Substitutions in a minibinder against a Clostridium acyl-ACP thioesterase

The target was an acyl-ACP thioesterase from Clostridium, possibly a single domain of it: MELNYKEQFTIKFHEGDFMGNVKLFTIMDYVQQVSEGHSQILGVDFQSMMNKGLFWVVSRVEITMERYPKVGEDITVETCLGGREKVFMKRRFKIKDKDGQVIGRVLIYYLIVDIETRLPQKPSMCPVDININVGDVIDNKLNKIKMPGEAIETVNRKLYYNDIDINNHVNNAKYISFIEDFFSLDWHRVKKISYMQLNFIKEIKFDDSLIMNKFIEDKESNSFCINGISEISEQEFFQCRLKF

The starting design was a 68-residue minibinder: MIEDLLKQDYNDLSLDELKAVLLYYHEEFKDDIENVDIRDSYLKAIKKVDDKEKAIEAIEFVEEDILN

Folding the sequences together gives this model.
Amino acid sequence: MELNYKEQFTIKFHEGDFMGNVKLFTIMDYVQQVSEGHSQILGVDFQSMMNKGLFWVVSRVEITMERYPKVGEDITVETCLGGREKVFMKRRFKIKDKDGQVIGRVLIYYLIVDIETRLPQKPSMCPVDININVGDVIDNKLNKIKMPGEAIETVNRKLYYNDIDINNHVNNAKYISFIEDFFSLDWHRVKKISYMQLNFIKEIKFDDSLIMNKFIEDKESNSFCINGISEISEQEFFQCRLKF
Amino acid sequence: MIEDLLKQDYNDLSLDELKAVLLYYHEEFKDDIENVDIRDSYLKAIKKVDDKEKAIEAIEFVEEDILN
Repeated sequence: MELNYKEQFTIKFHEGDFMGNVKLFTIMDYVQQVSEGHSQILGVDFQSMMNKGLFWVVSRVEITMERYPKVGEDITVETCLGGREKVFMKRRFKIKDKDGQVIGRVLIYYLIVDIETRLPQKPSMCPVDININVGDVIDNKLNKIKMPGEAIETVNRKLYYNDIDINNHVNNAKYISFIEDFFSLDWHRVKKISYMQLNFIKEIKFDDSLIMNKFIEDKESNSFCINGISEISEQEFFQCRLKF
Repeated sequence: MIEDLLKQDYNDLSLDELKAVLLYYHEEFKDDIENVDIRDSYLKAIKKVDDKEKAIEAIEFVEEDILN
């Protein structure tokens, strides 16, 4: 069993923001590509699971960035299996610069779901035993995020053509772009997201009316919480905690 | 009292009592599995369950894998 996997990326011009830093949602796109690539080697990729009547659901993501790669920079994204947290399967990622220095980390919680019932399944339902915690690492426990106090800002985030994937849903990385957009260019000029936890509560579809609310968690540390809710039903789509 | 049902041998409970345990657990694990599409699927499955053995199996999965 191949326990570790990596891919190299050169940050492309179109992947940089107005200051030449890679966008956080692009980091998540790389991470998801590396996850699928490793899963293909293990025989638990999207198509292999679908053939068994199962599919993966991303439930929670934690991202920590020490610095952001620049346009033209070469990075390596490495992944390994992170074992189990109750019913969740975990995967860890390291983002390394050309010198091997870790510049970012990602932890993803997944559920295995039955296609017909849409109920979570035991990790033992996988065709290959992937319940392995490489290196016996102890991860942060990713919990529900409660919005603190009152929203300091609320926006209608309209959904557009570019937000929707092949299945008429907003893909996971796009949620990060919505969160990034909730801060001004002036803010991004002098601050970068160093930490984000994102919990996926309900899929956003093109016909949904998305309201985003921003909350201060701690002004001294530039810590915020953000949720996305339905304008019509107030149903929560996602919960986010982030720090600059 | 749901506490009394949780102490009993589930084989001795009626199907309706097992559904009450499932509904209780559905609320109990809302912070563990918060995905609404999955949570709605649980409610639909609870309404449709007609077999005590399947209900007991579902209760045990929640106890052993989701909450533990």

The site on the target combined a nonpolar patch (Val87, Phe88, Leu111, Val113, Leu119, Pro120) with basic residues (Arg60, Arg84, Lys86, Arg118, Lys144, Lys202) and a loop around Ile201. The binder faced it with the end of helix 2, the following loop, and helices 3 and 4. All structures and outcomes here were computed, and none was checked by experiment.

Step 1. Asp37 to Glu with Tyr42 to Arg ranked far worse than the starting design. Binder Asp37 had formed a salt bridge with target Lys202, and Tyr42 had rested against target Leu119. The variant could not be placed reliably on the target. Glu kept the negative charge, whereas Arg brought a positive one to a nonpolar contact, making it the likelier but unproven cause.

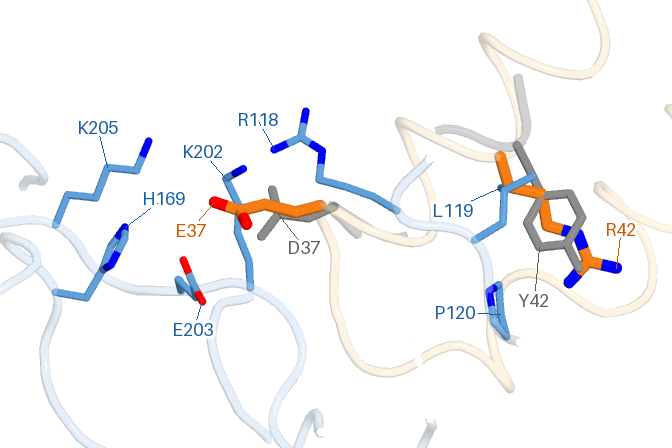
Asp37 to Glu and Tyr42 to Arg laid onto the earlier pose near target Leu119, Lys202 and Glu203, with old side chains gray, new ones orange and target residues blue. Each close-up shows one of several predicted models, with close polar atoms joined by dashes; the text follows the consensus of the predictions, so the two can differ.

Step 2. Tyr42 to Met was predicted to improve binding and became the current lead. Where Tyr had met target Leu119, Met reached both Leu119 and Pro120. Binder Ile38 also gained contact with target Val113, although Leu67 lost its backbone hydrogen bond to target Lys86. A flexible, nonpolar chain probably fitted this patch more closely than the aromatic ring.

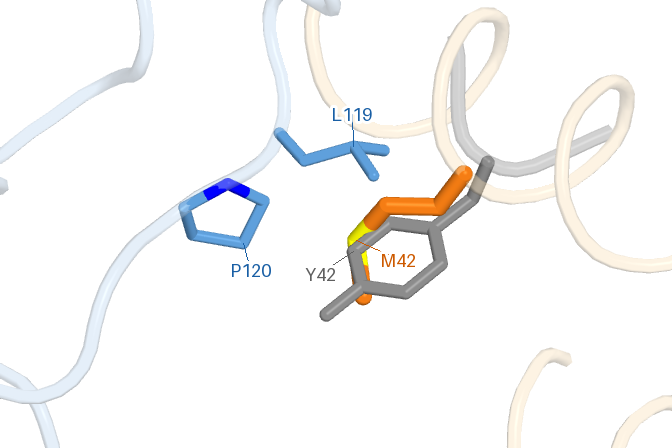
Tyr42 to Met beside target Leu119 and Pro120.

Step 3. Ser41 to Ala left computed binding about the same, and the current lead stayed. Both side chains lay against target Arg118 from helix 3, so the hydroxyl appeared to add little in this design.

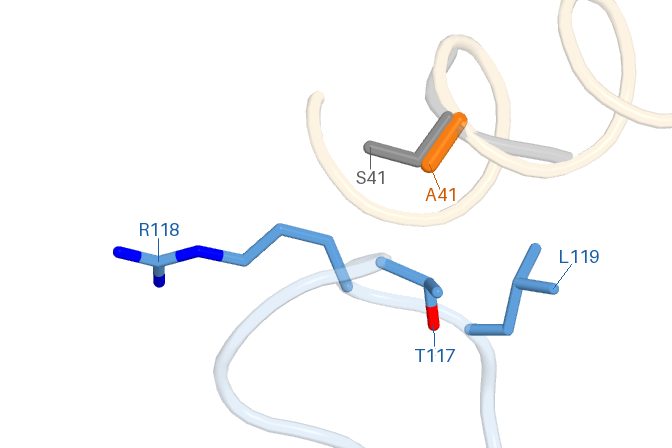
Ser41 to Ala beside target Thr117, Arg118 and Leu119.

Step 4. Ile2 to Val with Val36 to Pro ranked about level with the current lead and was not kept. Position 2 had no lasting contact with the target in either form. Pro36, lacking an amide hydrogen, lost the backbone hydrogen bond to target Ile201, but kept contact with Gln235 and added Lys202. Binder Glu34 gained a salt bridge to target Lys144, while Ile33 came away from target Val87 and Pro120. Gains and losses may have cancelled.

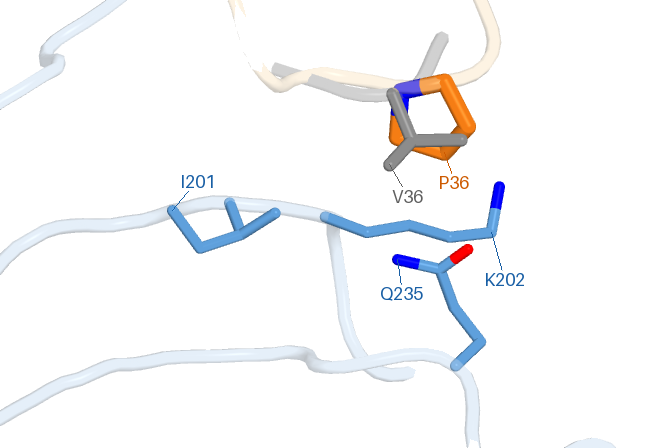
Val36 to Pro beside target Ile201, Lys202 and Gln235.

Step 5. Ser41 to Ala with Ile66 to Met gave a poorer predicted binder. Ala41 still met target Arg118, and Met66, in helix 4, still met target Val87. Binder Asp37 gained a salt bridge to Arg118, but Ile33 lost contact with target Pro120. Since Ala41 alone had been neutral on the same lead, the decline pointed to Met66, which perhaps fitted Val87 less snugly than branched Ile.

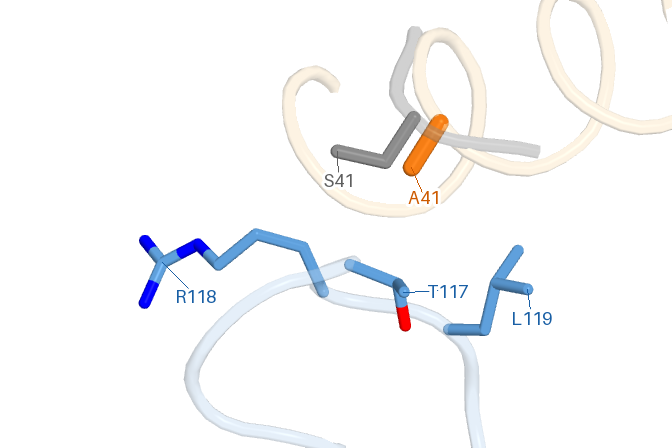
Ser41 to Ala, one of the paired substitutions, near target Thr117, Arg118 and Leu119.

Step 6. With Met42 to Arg and Phe61 to Val, computed binding went down sharply. No dependable complex emerged. Met42 had covered target Leu119 and Pro120, and the Phe61 ring in helix 4 had spanned target Val87, Pro120, Gln121 and Lys122. Adding a charge at one position and shrinking the other could each have spoiled this surface. Arg42 had also featured in step 1, but was never tested alone.

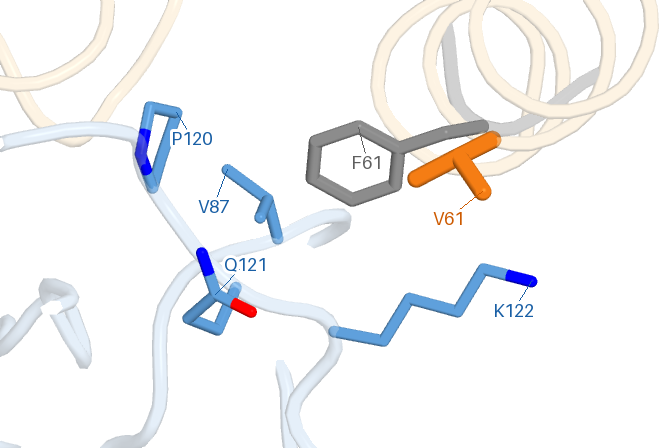
Phe61 to Val laid onto the earlier pose near target Val87, Pro120, Gln121 and Lys122.

Step 7. Asp32 to Leu with Ile33 to Leu ranked better, and both were carried into the current lead. At the end of helix 2, Leu32 gave up the salt bridge to target Lys86, lay against Lys86 and Phe88 instead, and kept the backbone hydrogen bond to target Arg60. In the loop, Leu33 retained target Val87 and traded Pro120 for Phe88 and Leu111. Binder Glu34 gained a salt bridge to target Lys144 and a hydrogen bond to Gln239. Covering the nonpolar surface around Phe88 plausibly outweighed the lost charge pair, though the credit could not be divided between the leucines.

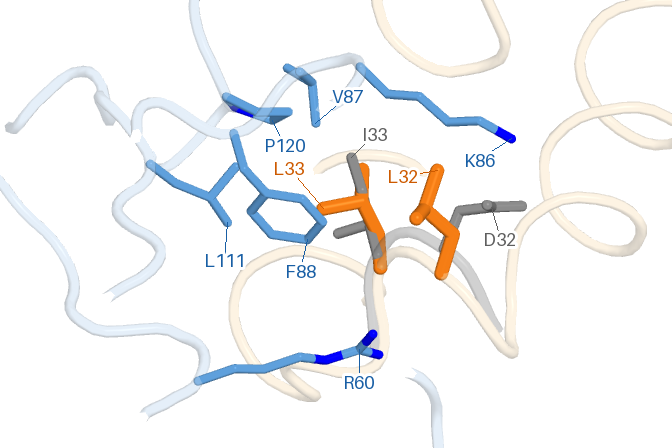
Asp32 to Leu and Ile33 to Leu among target Arg60, Lys86, Val87, Phe88, Leu111 and Pro120.

Step 8. Leu33 to Tyr with Leu67 to Ala was predicted to impair binding severely. The variant's position on the target was uncertain. Leu33 had nestled against target Val87, Phe88 and Leu111, whereas Leu67 had only grazed target Lys86. A bulky ring with a polar tip at position 33 was therefore the stronger suspect.

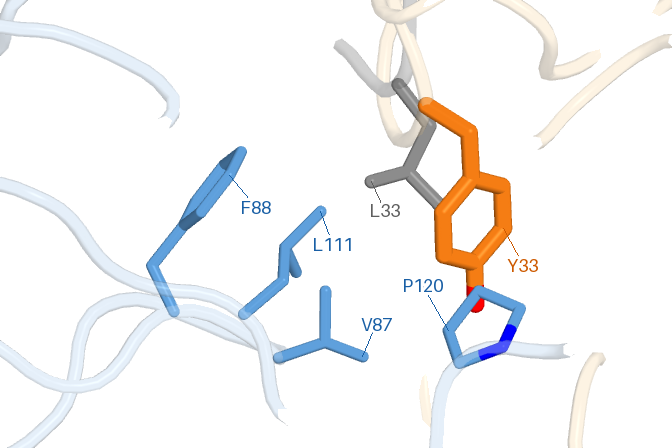
Leu33 to Tyr near target Val87, Phe88, Leu111 and Pro120.

Step 9. Asp31 to Gly with Ser41 to Trp ranked far worse. Asp31 had made a salt bridge to target Lys144 and a backbone hydrogen bond to Arg60. In this lead, Ser41 had hydrogen bonded to the backbone of target Thr117 and touched Arg118. The variant yielded no trustworthy binding geometry. Gly removed a charge and may have loosened helix 2, while Trp may have been too large for its space.

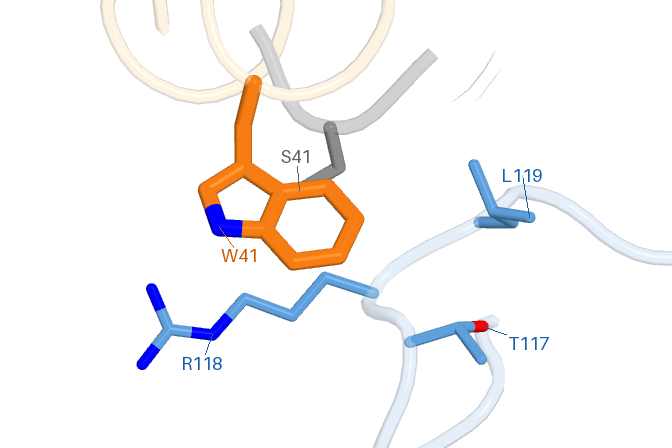
Ser41 to Trp laid onto the earlier pose near target Thr117, Arg118 and Leu119.

Step 10. Glu34 to Val with Ser41 to Gly produced a much poorer predicted binder. From the loop, Glu34 had formed salt bridges to target Arg60 and Lys144 and a hydrogen bond to Gln239. Val kept only nonpolar contact with target Lys144 and Ile201. Gly41 lost target Thr117 and Arg118 and merely brushed Leu119. Both positions had shed interactions, so this step could not apportion the effect.

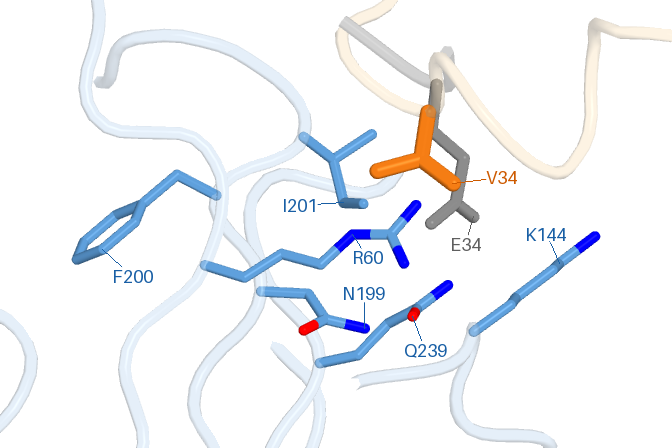
Glu34 to Val near target Arg60, Lys144, Ile201 and Gln239.

Step 11. Leu32 to Arg with Ile66 to Lys sent computed binding far down. No convincing arrangement on the target was found. Leu32 had lain against target Lys86 and Phe88, and Ile66 against target Val87. Both substitutions replaced nonpolar contacts with positive charges near an already basic surface, so repulsion and poorer burial were reasonable explanations.

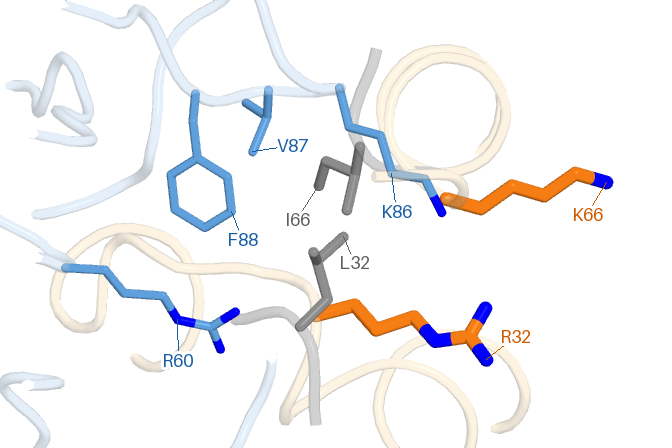
Leu32 to Arg and Ile66 to Lys laid onto the earlier pose near target Arg60, Lys86, Val87 and Phe88.

Step 12. Glu34 to Val on its own ranked far worse than the current lead. Val again touched target Lys144 and Ile201 without the salt bridges or the hydrogen bond to Gln239, and binder Val36 lost contact with target Lys202. This substitution was thus enough for a large drop like that in step 10. The carboxylate's pairing with target Arg60 and Lys144 apparently outweighed its nearness to the like charge of target Glu236.

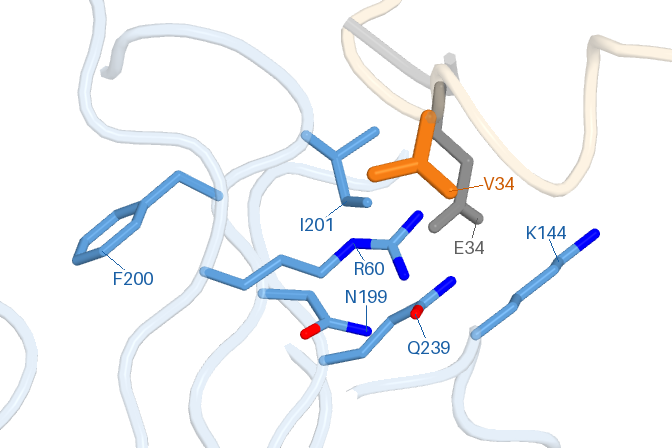
Glu34 to Val alone, near target Arg60, Lys144, Asn199, Ile201 and Gln239.

Step 13. Glu34 to Gly with Val36 to Pro was predicted to impair binding greatly. The complex could not be modelled with any certainty. Gly removed the carboxylate that had engaged target Arg60, Lys144 and Gln239, and Pro removed the amide hydrogen available to target Ile201. Pro36 had been tolerated on an earlier lead, so losing Glu34 was the more probable cause.

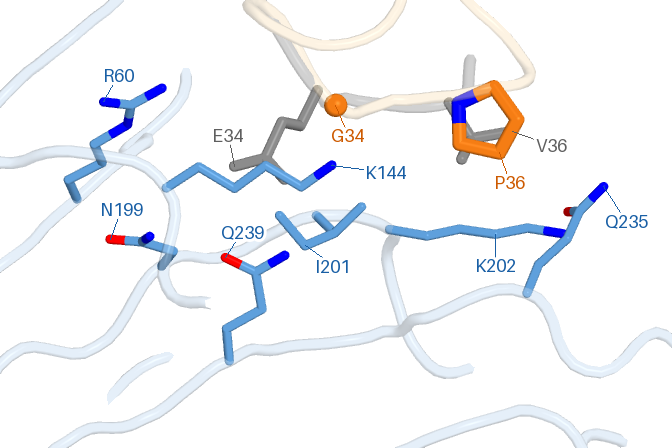
Glu34 to Gly and Val36 to Pro near target Arg60, Lys144, Ile201, Lys202, Gln235 and Gln239.

Step 14. Val36 to Ile with Asn68 to Gln ranked worse. Ile36 kept the backbone hydrogen bond to target Ile201 and the contacts with Lys202 and Gln235. At the binder's C terminus, Asn68 had skimmed target Lys86, and Gln skimmed Arg84 as well. These nearly unchanged contacts did not explain the decline.

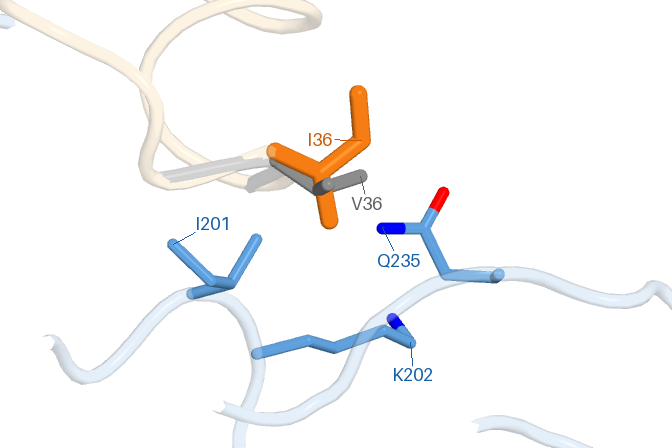
Val36 to Ile beside target Ile201, Lys202 and Gln235.

Step 15. Leu23 to Lys with Ser41 to Ala made a better predicted binder, which became the current lead. Position 23, in helix 2, had no persistent target contact before or after. Ala41 stayed against target Arg118 but lost the hydrogen bond to Thr117, so the contacts did not account for the gain. Ala may have steadied helix 3, or Lys the binder's fold. Ala41 had been neutral alone, but on an earlier lead, so neither substitution could take the credit.

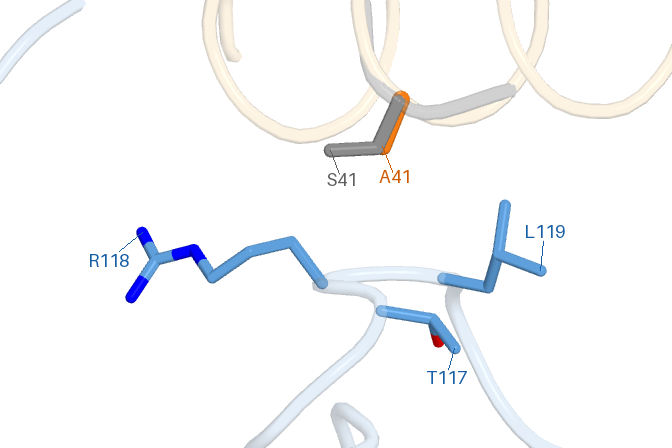
Ser41 to Ala, the interface substitution of this pair, near target Thr117, Arg118 and Leu119.

The best design overall came from step 15 and carried Leu23 to Lys, Asp32 to Leu, Ile33 to Leu, Ser41 to Ala and Tyr42 to Met. It ranked far better than the start, with a confidently predicted interface: MIEDLLKQDYNDLSLDELKAVLKYYHEEFKDLLENVDIRDAMLKAIKKVDDKEKAIEAIEFVEEDILN

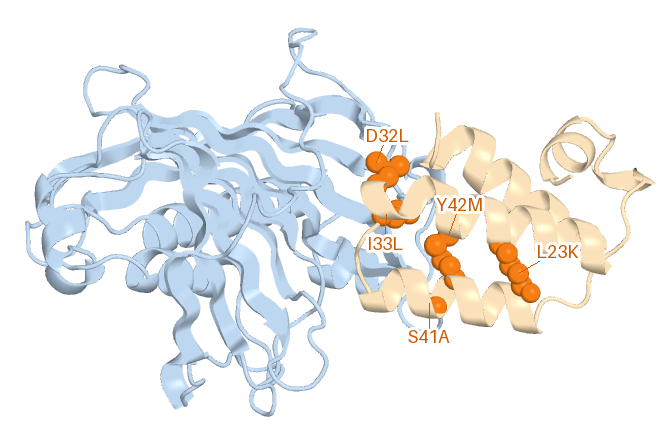
The final complex, with the target pale blue, the binder pale orange and side chains that differ from the start as orange spheres.

The predictions favored a binder that covered the target's nonpolar patch and met its basic residues with acids. Leu32 and Leu33 suited the surface around target Phe88, and flexible Met42 suited target Leu119 and Pro120, alongside the retained Ile38, Phe61 and Ile66. Glu34, between target Arg60 and Lys144, was the most clearly supported polar residue. Binder Asp31, Asp37 and Asp65 paired with target Lys144, Lys202 and Arg84 respectively, though none was tested alone. Position 41 accommodated small Ser or Ala, and Val36 supplied a backbone hydrogen bond to target Ile201.

The clearest thing to avoid was removing the acid at position 34. On the weaker evidence of paired substitutions, the predictions also disfavored positive charge at 32, 42 or 66, large rings at 33 or 41, Gly at 31, a smaller side chain at 61 and Met at 66.